User: A tyrosine on one of the target's helices sits among the nonpolar residues of this site. What does a nanobody need in order to fit around it? The target is a FERM domain-containing protein.

Target: MPNVLKVYLENGQTKAFRFESSTTVKDIVLTLQEKLSIRSIAHFALVLEEQYNLAKIHLLHEEELIAQVVQKRDSHDYRCLFRVCFVPRDPLDLLQEDPVAFEYLYLQVTLGLGEIMV

Starting nanobody: QVQLQESGGGLVQAGDSLRLSCAASGRTDSIFVMGWFRQAPGKEREFVAGISWIGDLTHYADFVKGRFTISRDNVKNTVYLQMNSLKPEDTAVYYCAAVVLRGGSRIGGPIRYWGQGTQVTVSS

Here is the predicted structure of the unmutated complex.
């Protein structure tokens, strides 16, 4: 779909985001924070997962433009995932401070979808 | 480092119950999740059930819903799988898994530790 980014969530849902030429990775992450009621986005990132080698994950930097990310890549070769990429030093702190983020991390780890960044 | 020891497997008849145990030792203070996987001959290892080491989160594979219950005893560092209404298709080696998180790393993923497995055989 032109100008739509699909982001795959660890709870099995897919969210579709309409974007413009100026939309950044950070813009999408902040929108996801609001939609998911996450208190702190510091643990999360958008990543691209290669469809033919699921062990290869590419971290998207905050300043990258979504239009360029999708233009440079064949959509059949990659999925965009929203993942915990910066694991807290003490998960108990996360449970107390941001239980929604804690449950997300739990699902990511438990369902085996916690693929690791490059 | 975490070591896992399963027990409680055996040969039973369809409709019977079994209770599996998995005791964790070593650096158990960093365990985030424990759970069970199973592998039947010629098949891929598949998720059965998981439980968070803190909090109250559990998750079960669809095929298990209503028949198996996972629980934990944090004092004994042990997780249990109560298996009721067993069917021949539940025949498999059951593996305990523990997941440790390496905090502060953008590249570090969960580290999984596996037990040696315990055989569950359900005859008709």
């Amino acid at each position: 779909m032109p100008n739509v980014l699909k982001v795959y969530l660890e709870n099995g849902q897919t969210k579709a985001f309409r974007f413009e030429s100026s939309t950044t990775v950070k813009d999408i992450v902040l929108t996801l924070q609001e939609k998911l009621s996450i208190r702190s986005i510091a643990h999360f990132a958008l990543v691209l997962e290669e469809q033919y080698n699921l062990a290869k994950i590419h971290l998207l930097h905050e300043e990258e433009l979504i239009a360029q990310v999708v233009q440079k890549r064949d959509s059949h070769d990659y999925r965009c995932l929203f993942r915990v990429c910066f694991v807290p030093r003490d998960p108990l702190d996360l449970l107390q401070e941001d239980p929604v983020a804690f449950e997300y991390l739990y699902l990511q780890v438990t369902l085996g979808l916690g693929e690791i960044m490059v | 480092q975490v070591q896992l020891q399963e027990s409680g497997g055996g040969l039973v008849q369809a409709g019977d119950s079994l209770r599996l145990s998995c005791a964790a030792s070593g650096r158990t203070d960093s365990i985030f999740v424990m759970g069970w996987f199973r592998q039947a001959p010629g098949k891929e290892r598949e998720f059965v059930a998981g439980i968070s080491w803190i909090g109250d989160l559990t998750h079960y594979a669809d095929f298990v819903k209503g028949r198996f219950t996972i629980s934990r005893d944090n004092v004994k560092n042990t997780v249990y799988l109560q298996m009721n209404s067993l069917k021949p298709e539940d025949t498999a080696v059951y593996y305990c898994a523990a997941v440790v998180l390496r905090g502060g790393s953008r590249i570090g993923g969960p580290i999984r530790y596996w037990g040696q497995g315990t055989q569950v055989t359900v005859s008709s």

Advisor: That residue is the target's Tyr106, contacted by the binder's Phe32 and Val33 in CDR1 and by much of CDR2. CDR3 reaches the target's Val87, Leu105 and Val109. Numbering is sequential along each chain, not an antibody scheme. All structures and changes in binding here are computed, not measured. Each trial edits the template, the best design so far.

User: What does changing glycine 55 to arginine do in CDR2?

Advisor: It is predicted to be harmless, with no real gain. The arginine lies against the target's Leu95 and Phe102, but the binder's Ile54 loses Leu95, so the changes may cancel. The template stays.

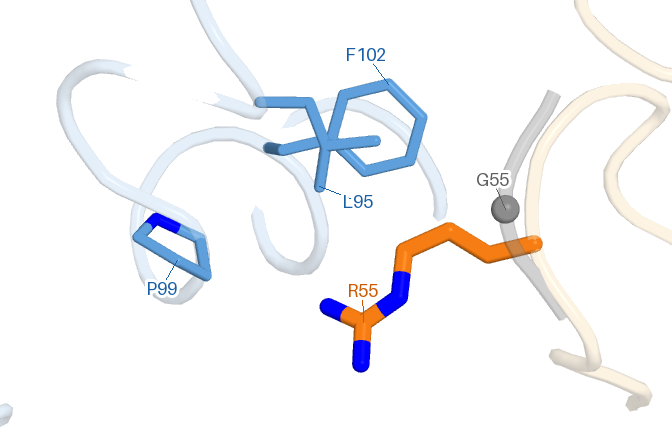
Glycine 55 to arginine near the target's Leu95 and Phe102, with the old side chain gray, the new one orange and target residues blue. Dashes in these pictures mark polar contacts in a single prediction; the discussion ignores those that don't recur across predictions.

User: And arginine 106 to alanine, in CDR3?

Advisor: This edit is predicted to be helpful and enters the template. The arginine has no stable contact, while alanine grazes the target's Cys85 and Phe86, and the binder's Leu101 gains the target's Pro91. A charged side chain may suit this nonpolar patch poorly.

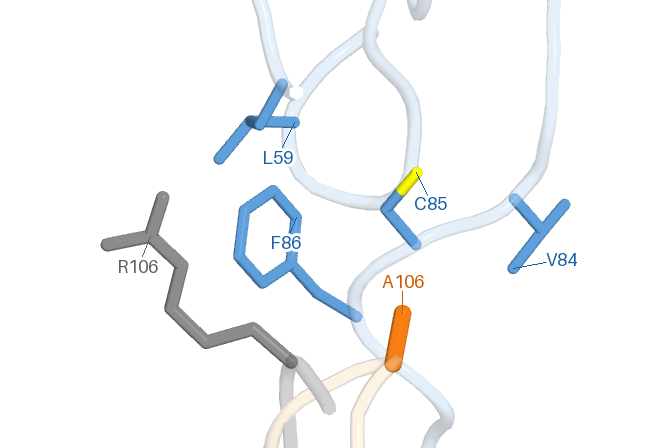
Arginine 106 to alanine beside the target's Cys85 and Phe86.

User: What about glycine 109 to isoleucine, in the same loop?

Advisor: It is predicted to be harmful, so it is dropped. Glycine has no lasting contact, whereas isoleucine meets the target's Val118, and the binder's Gly108 gains a backbone hydrogen bond to the target's Cys85. However, the binder's Leu101 loses the target's Pro91. Perhaps the branched residue reshapes the loop.

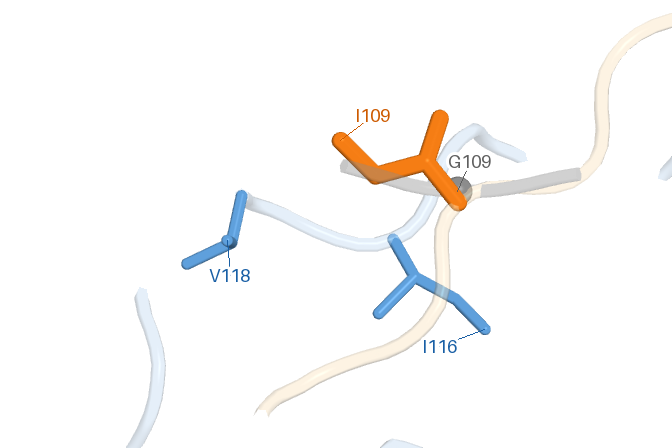
Glycine 109 to isoleucine near the target's Ile116 and Val118.

User: Suppose we combine serine 52 to threonine, isoleucine 54 to glycine and glycine 103 to aspartate?

Advisor: The set is predicted to be very harmful, and no reliable binding pose emerges. In the template, which stays, the binder's Ile54 covers the target's Pro91, Leu92, Leu95 and Phe102. Removing that side chain is a plausible cause, but the three edits cannot be separated.

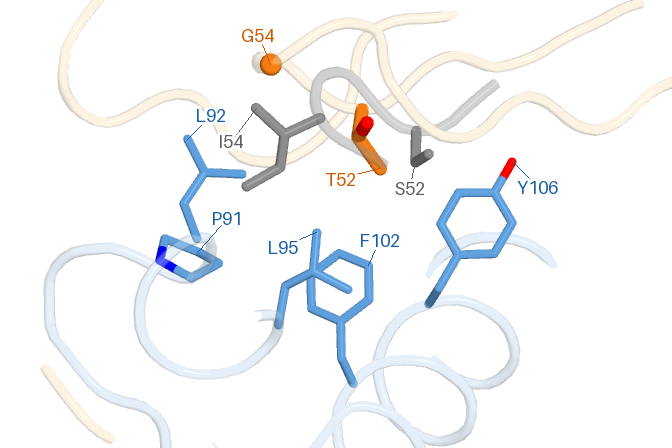
Isoleucine 54 to glycine and serine 52 to threonine, with the target's Pro91, Leu92, Leu95, Phe102 and Tyr106.

User: How does alanine 106 to phenylalanine fare?

Advisor: It is predicted to be helpful and is carried forward. Where alanine only brushes the surface, the ring rests on the target's Cys85, Val87, Leu105 and Val109, and the residue forms a backbone hydrogen bond with Cys85. The binder's Ile107 also gains the target's Leu59 and Cys85. Burying this nonpolar surface probably outweighs the binder's Leu101 losing the target's Val87.

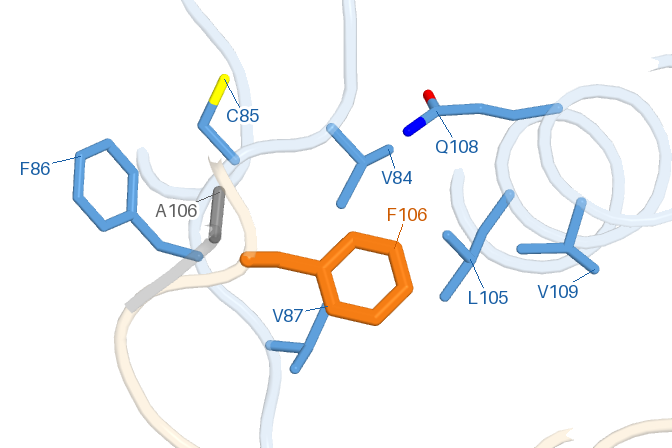
Alanine 106 to phenylalanine among the target's Cys85, Val87, Leu105 and Val109.

User: What happens with isoleucine 54 to alanine, leucine 57 to isoleucine and glycine 103 to threonine?

Advisor: Together they are predicted to be strongly harmful and are discarded. On the target, Thr103 of the binder reaches Arg89, but the new alanine keeps only Leu92, and the new isoleucine lets go of Glu103. Thinner CDR2 packing could explain the result, though no edit is isolated.

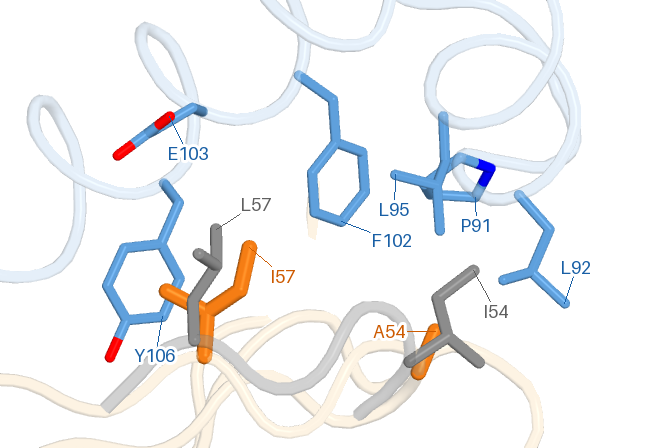
Leucine 57 to isoleucine and isoleucine 54 to alanine, facing the target's Leu92, Phe102 and Glu103.

User: And serine 30 to proline, in CDR1?

Advisor: That is predicted to be harmless. Serine skims the target's Arg89 and Pro91, while proline settles against Pro91. The closer contact brings no clear benefit, so the template keeps serine.

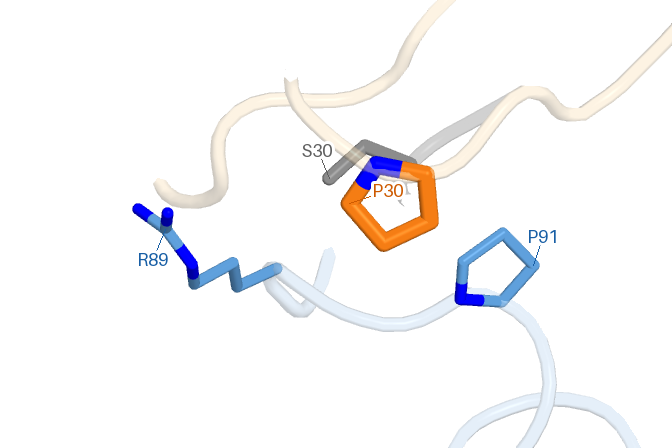
Serine 30 to proline beside the target's Arg89 and Pro91.

User: What about phenylalanine 32 to tryptophan?

Advisor: This trial is predicted to be very harmful, and phenylalanine remains. Its ring touches the target's Pro91, Phe102, Leu105, Tyr106 and Val109. Tryptophan picks up the target's Leu94 but gives up Tyr106 and Val109, suggesting that the larger ring cannot sit the same way.

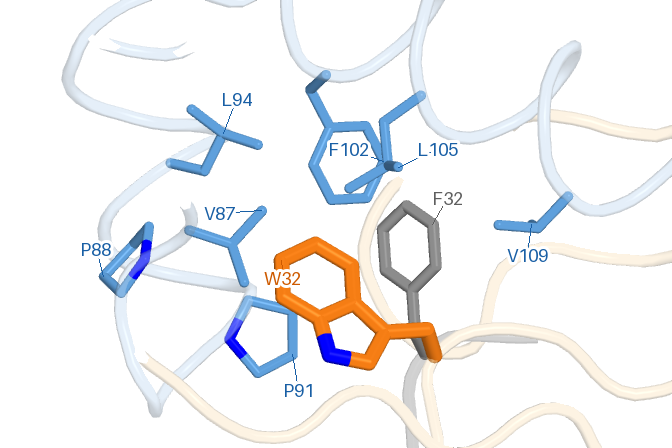
Phenylalanine 32 to tryptophan among the target's Pro91, Leu94, Phe102, Leu105 and Val109.

User: And phenylalanine 32 to tyrosine, with valine 33 to phenylalanine and glycine 103 to glutamine?

Advisor: The combination is predicted to be severely harmful and is left out. The binder shifts, and its Tyr32 turns toward the target's Val87 and Arg89, hydrogen bonding to the Pro88 backbone. Binder positions 32, 33, 50 and 52 all lose the target's Tyr106, and the glutamine finds no stable partner. Extra CDR1 bulk may be responsible, but that is uncertain with three edits.

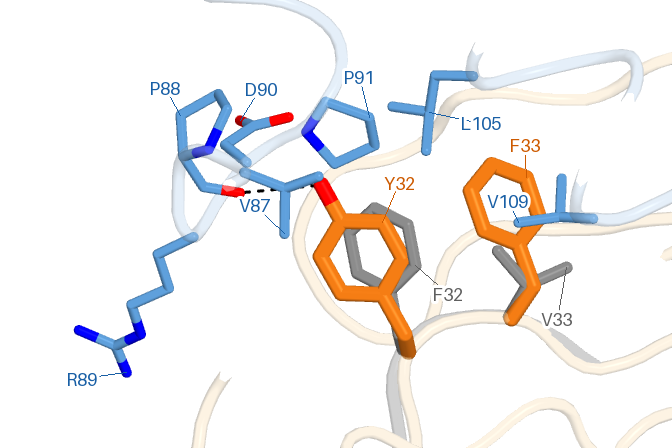
Phenylalanine 32 to tyrosine and valine 33 to phenylalanine near the target's Pro88, Pro91 and Val109, with the old binder laid onto the new pose.

User: What comes of aspartate 29 to asparagine, glycine 55 to leucine and glycine 104 to valine?

Advisor: They are predicted to be very harmful, leaving no dependable pose, so the template stands. Asparagine removes the charge that forms a salt bridge with the target's Arg89, and valine adds bulk where the binder's backbone bonds to the target's Val87. Either could matter, and the leucine cannot be excluded.

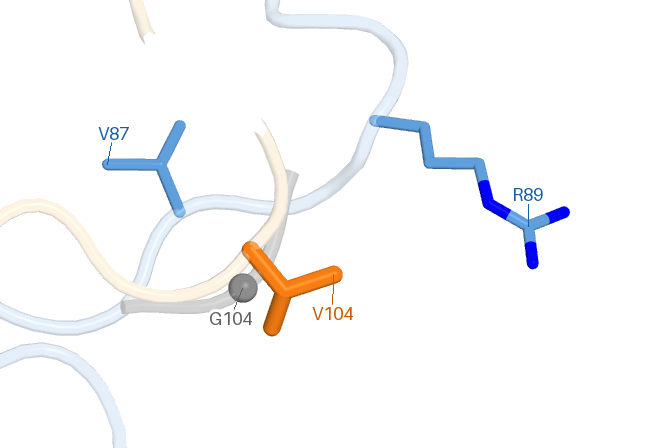
Glycine 104 to valine near the target's Val87 and Arg89.

User: How about glycine 104 to alanine alone?

Advisor: It is predicted to be harmful, and glycine is retained. The backbone bond to the target's Val87 survives, but the binder's Leu101 loses the target's Pro91 and Leu105. Even a methyl group may disturb this loop's shape.

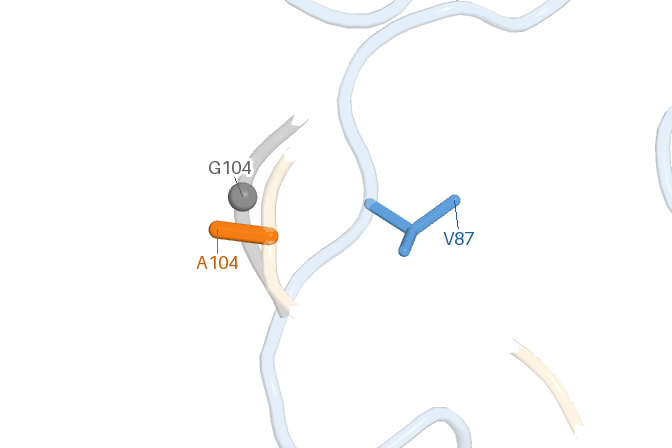
Glycine 104 to alanine beside the target's Val87.

User: What does serine 52 to alanine do?

Advisor: The edit is predicted to be harmless but is not adopted. Both residues touch the target's Phe102 and Tyr106, so the hydroxyl seems dispensable. The pose moves, with CDR3 trading its backbone bond to the target's Cys85 for one to Pro88.

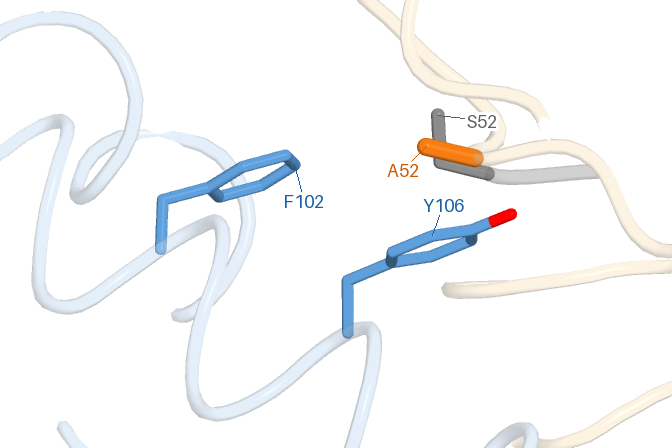
Serine 52 to alanine against the target's Phe102 and Tyr106.

User: And serine 52 to arginine?

Advisor: That is predicted to be highly harmful, with no trustworthy pose, so serine stays. The space beside the target's Phe102 and Tyr106 probably cannot hold a long, charged side chain.

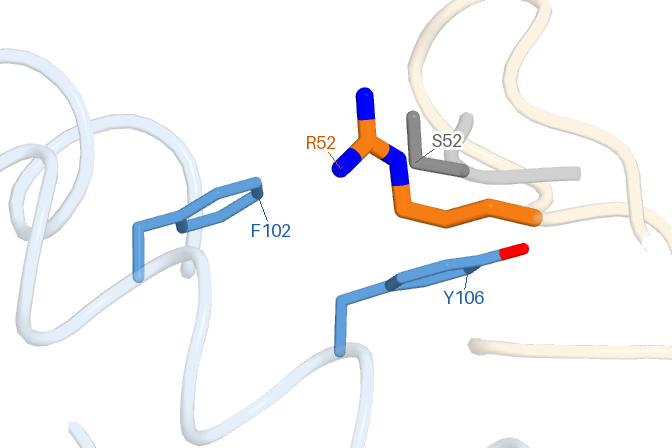
Serine 52 to arginine by the target's Phe102 and Tyr106.

User: What about phenylalanine 106 to proline?

Advisor: It is predicted to be harmful and is set aside. Proline touches only the target's Phe86, giving up the ring's nonpolar contacts and the backbone bond to Cys85. Being small, rigid and without an amide hydrogen, it seems unable to replace either.

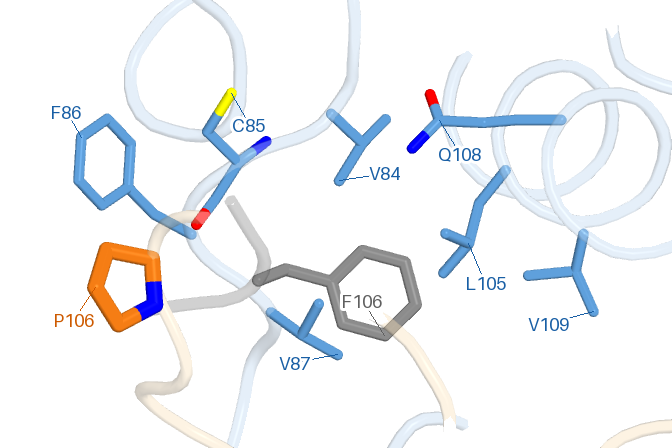
Phenylalanine 106 to proline near the target's Cys85, Phe86 and Val87.

User: And isoleucine 31 to leucine, glycine 50 to serine and serine 52 to alanine together?

Advisor: This set is predicted to be helpful and joins the template. The binder's Ser50 keeps the backbone bond to the target's Tyr106 and adds hydrogen bonds to Tyr106 and Thr110. The leucine still only grazes the target's Pro91, and the alanine keeps serine's contacts. The new bonds are a likely explanation, but serine 50 is never tested alone.

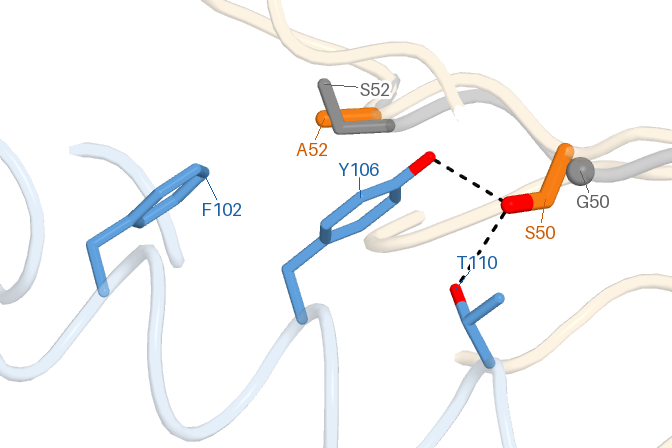
Serine 52 to alanine and glycine 50 to serine, with the target's Phe102, Tyr106 and Thr110.

User: Which design comes out best, and what does this target want?

Advisor: The best carries Leu31, Ser50, Ala52 and Phe106. It is predicted to bind far better than the start, with moderate confidence in the interface.

Final nanobody: QVQLQESGGGLVQAGDSLRLSCAASGRTDSLFVMGWFRQAPGKEREFVASIAWIGDLTHYADFVKGRFTISRDNVKNTVYLQMNSLKPEDTAVYYCAAVVLRGGSFIGGPIRYWGQGTQVTVSS

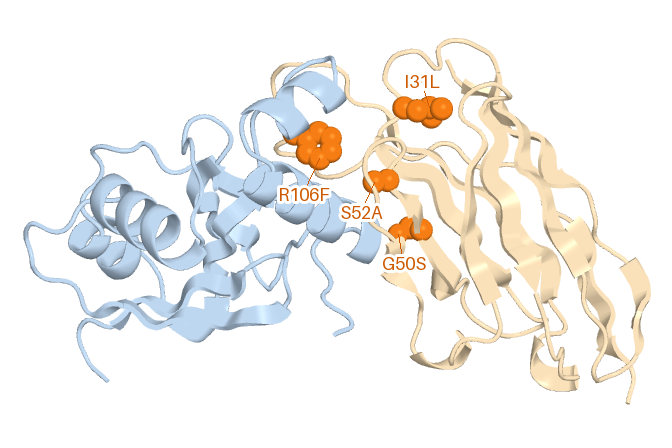
The final complex, with the target pale blue, the binder pale orange and side chains that differ from the start as orange spheres.

Advisor: The predictions favor two phenylalanines on the binder: Phe32 against the target's Phe102 and Tyr106, and Phe106 over the target's Cys85, Val87, Leu105 and Val109. In CDR2 they favor a small residue at 52 and, less certainly, nonpolar Ile54 and Leu57, with a hydroxyl at 50 for the target's Tyr106 and Thr110. In CDR3 they favor glycine at 104 and 109, with backbone bonds to the target's Cys85 and Val87. They argue against a larger ring at binder position 32, arginine at 52, and arginine or proline at 106.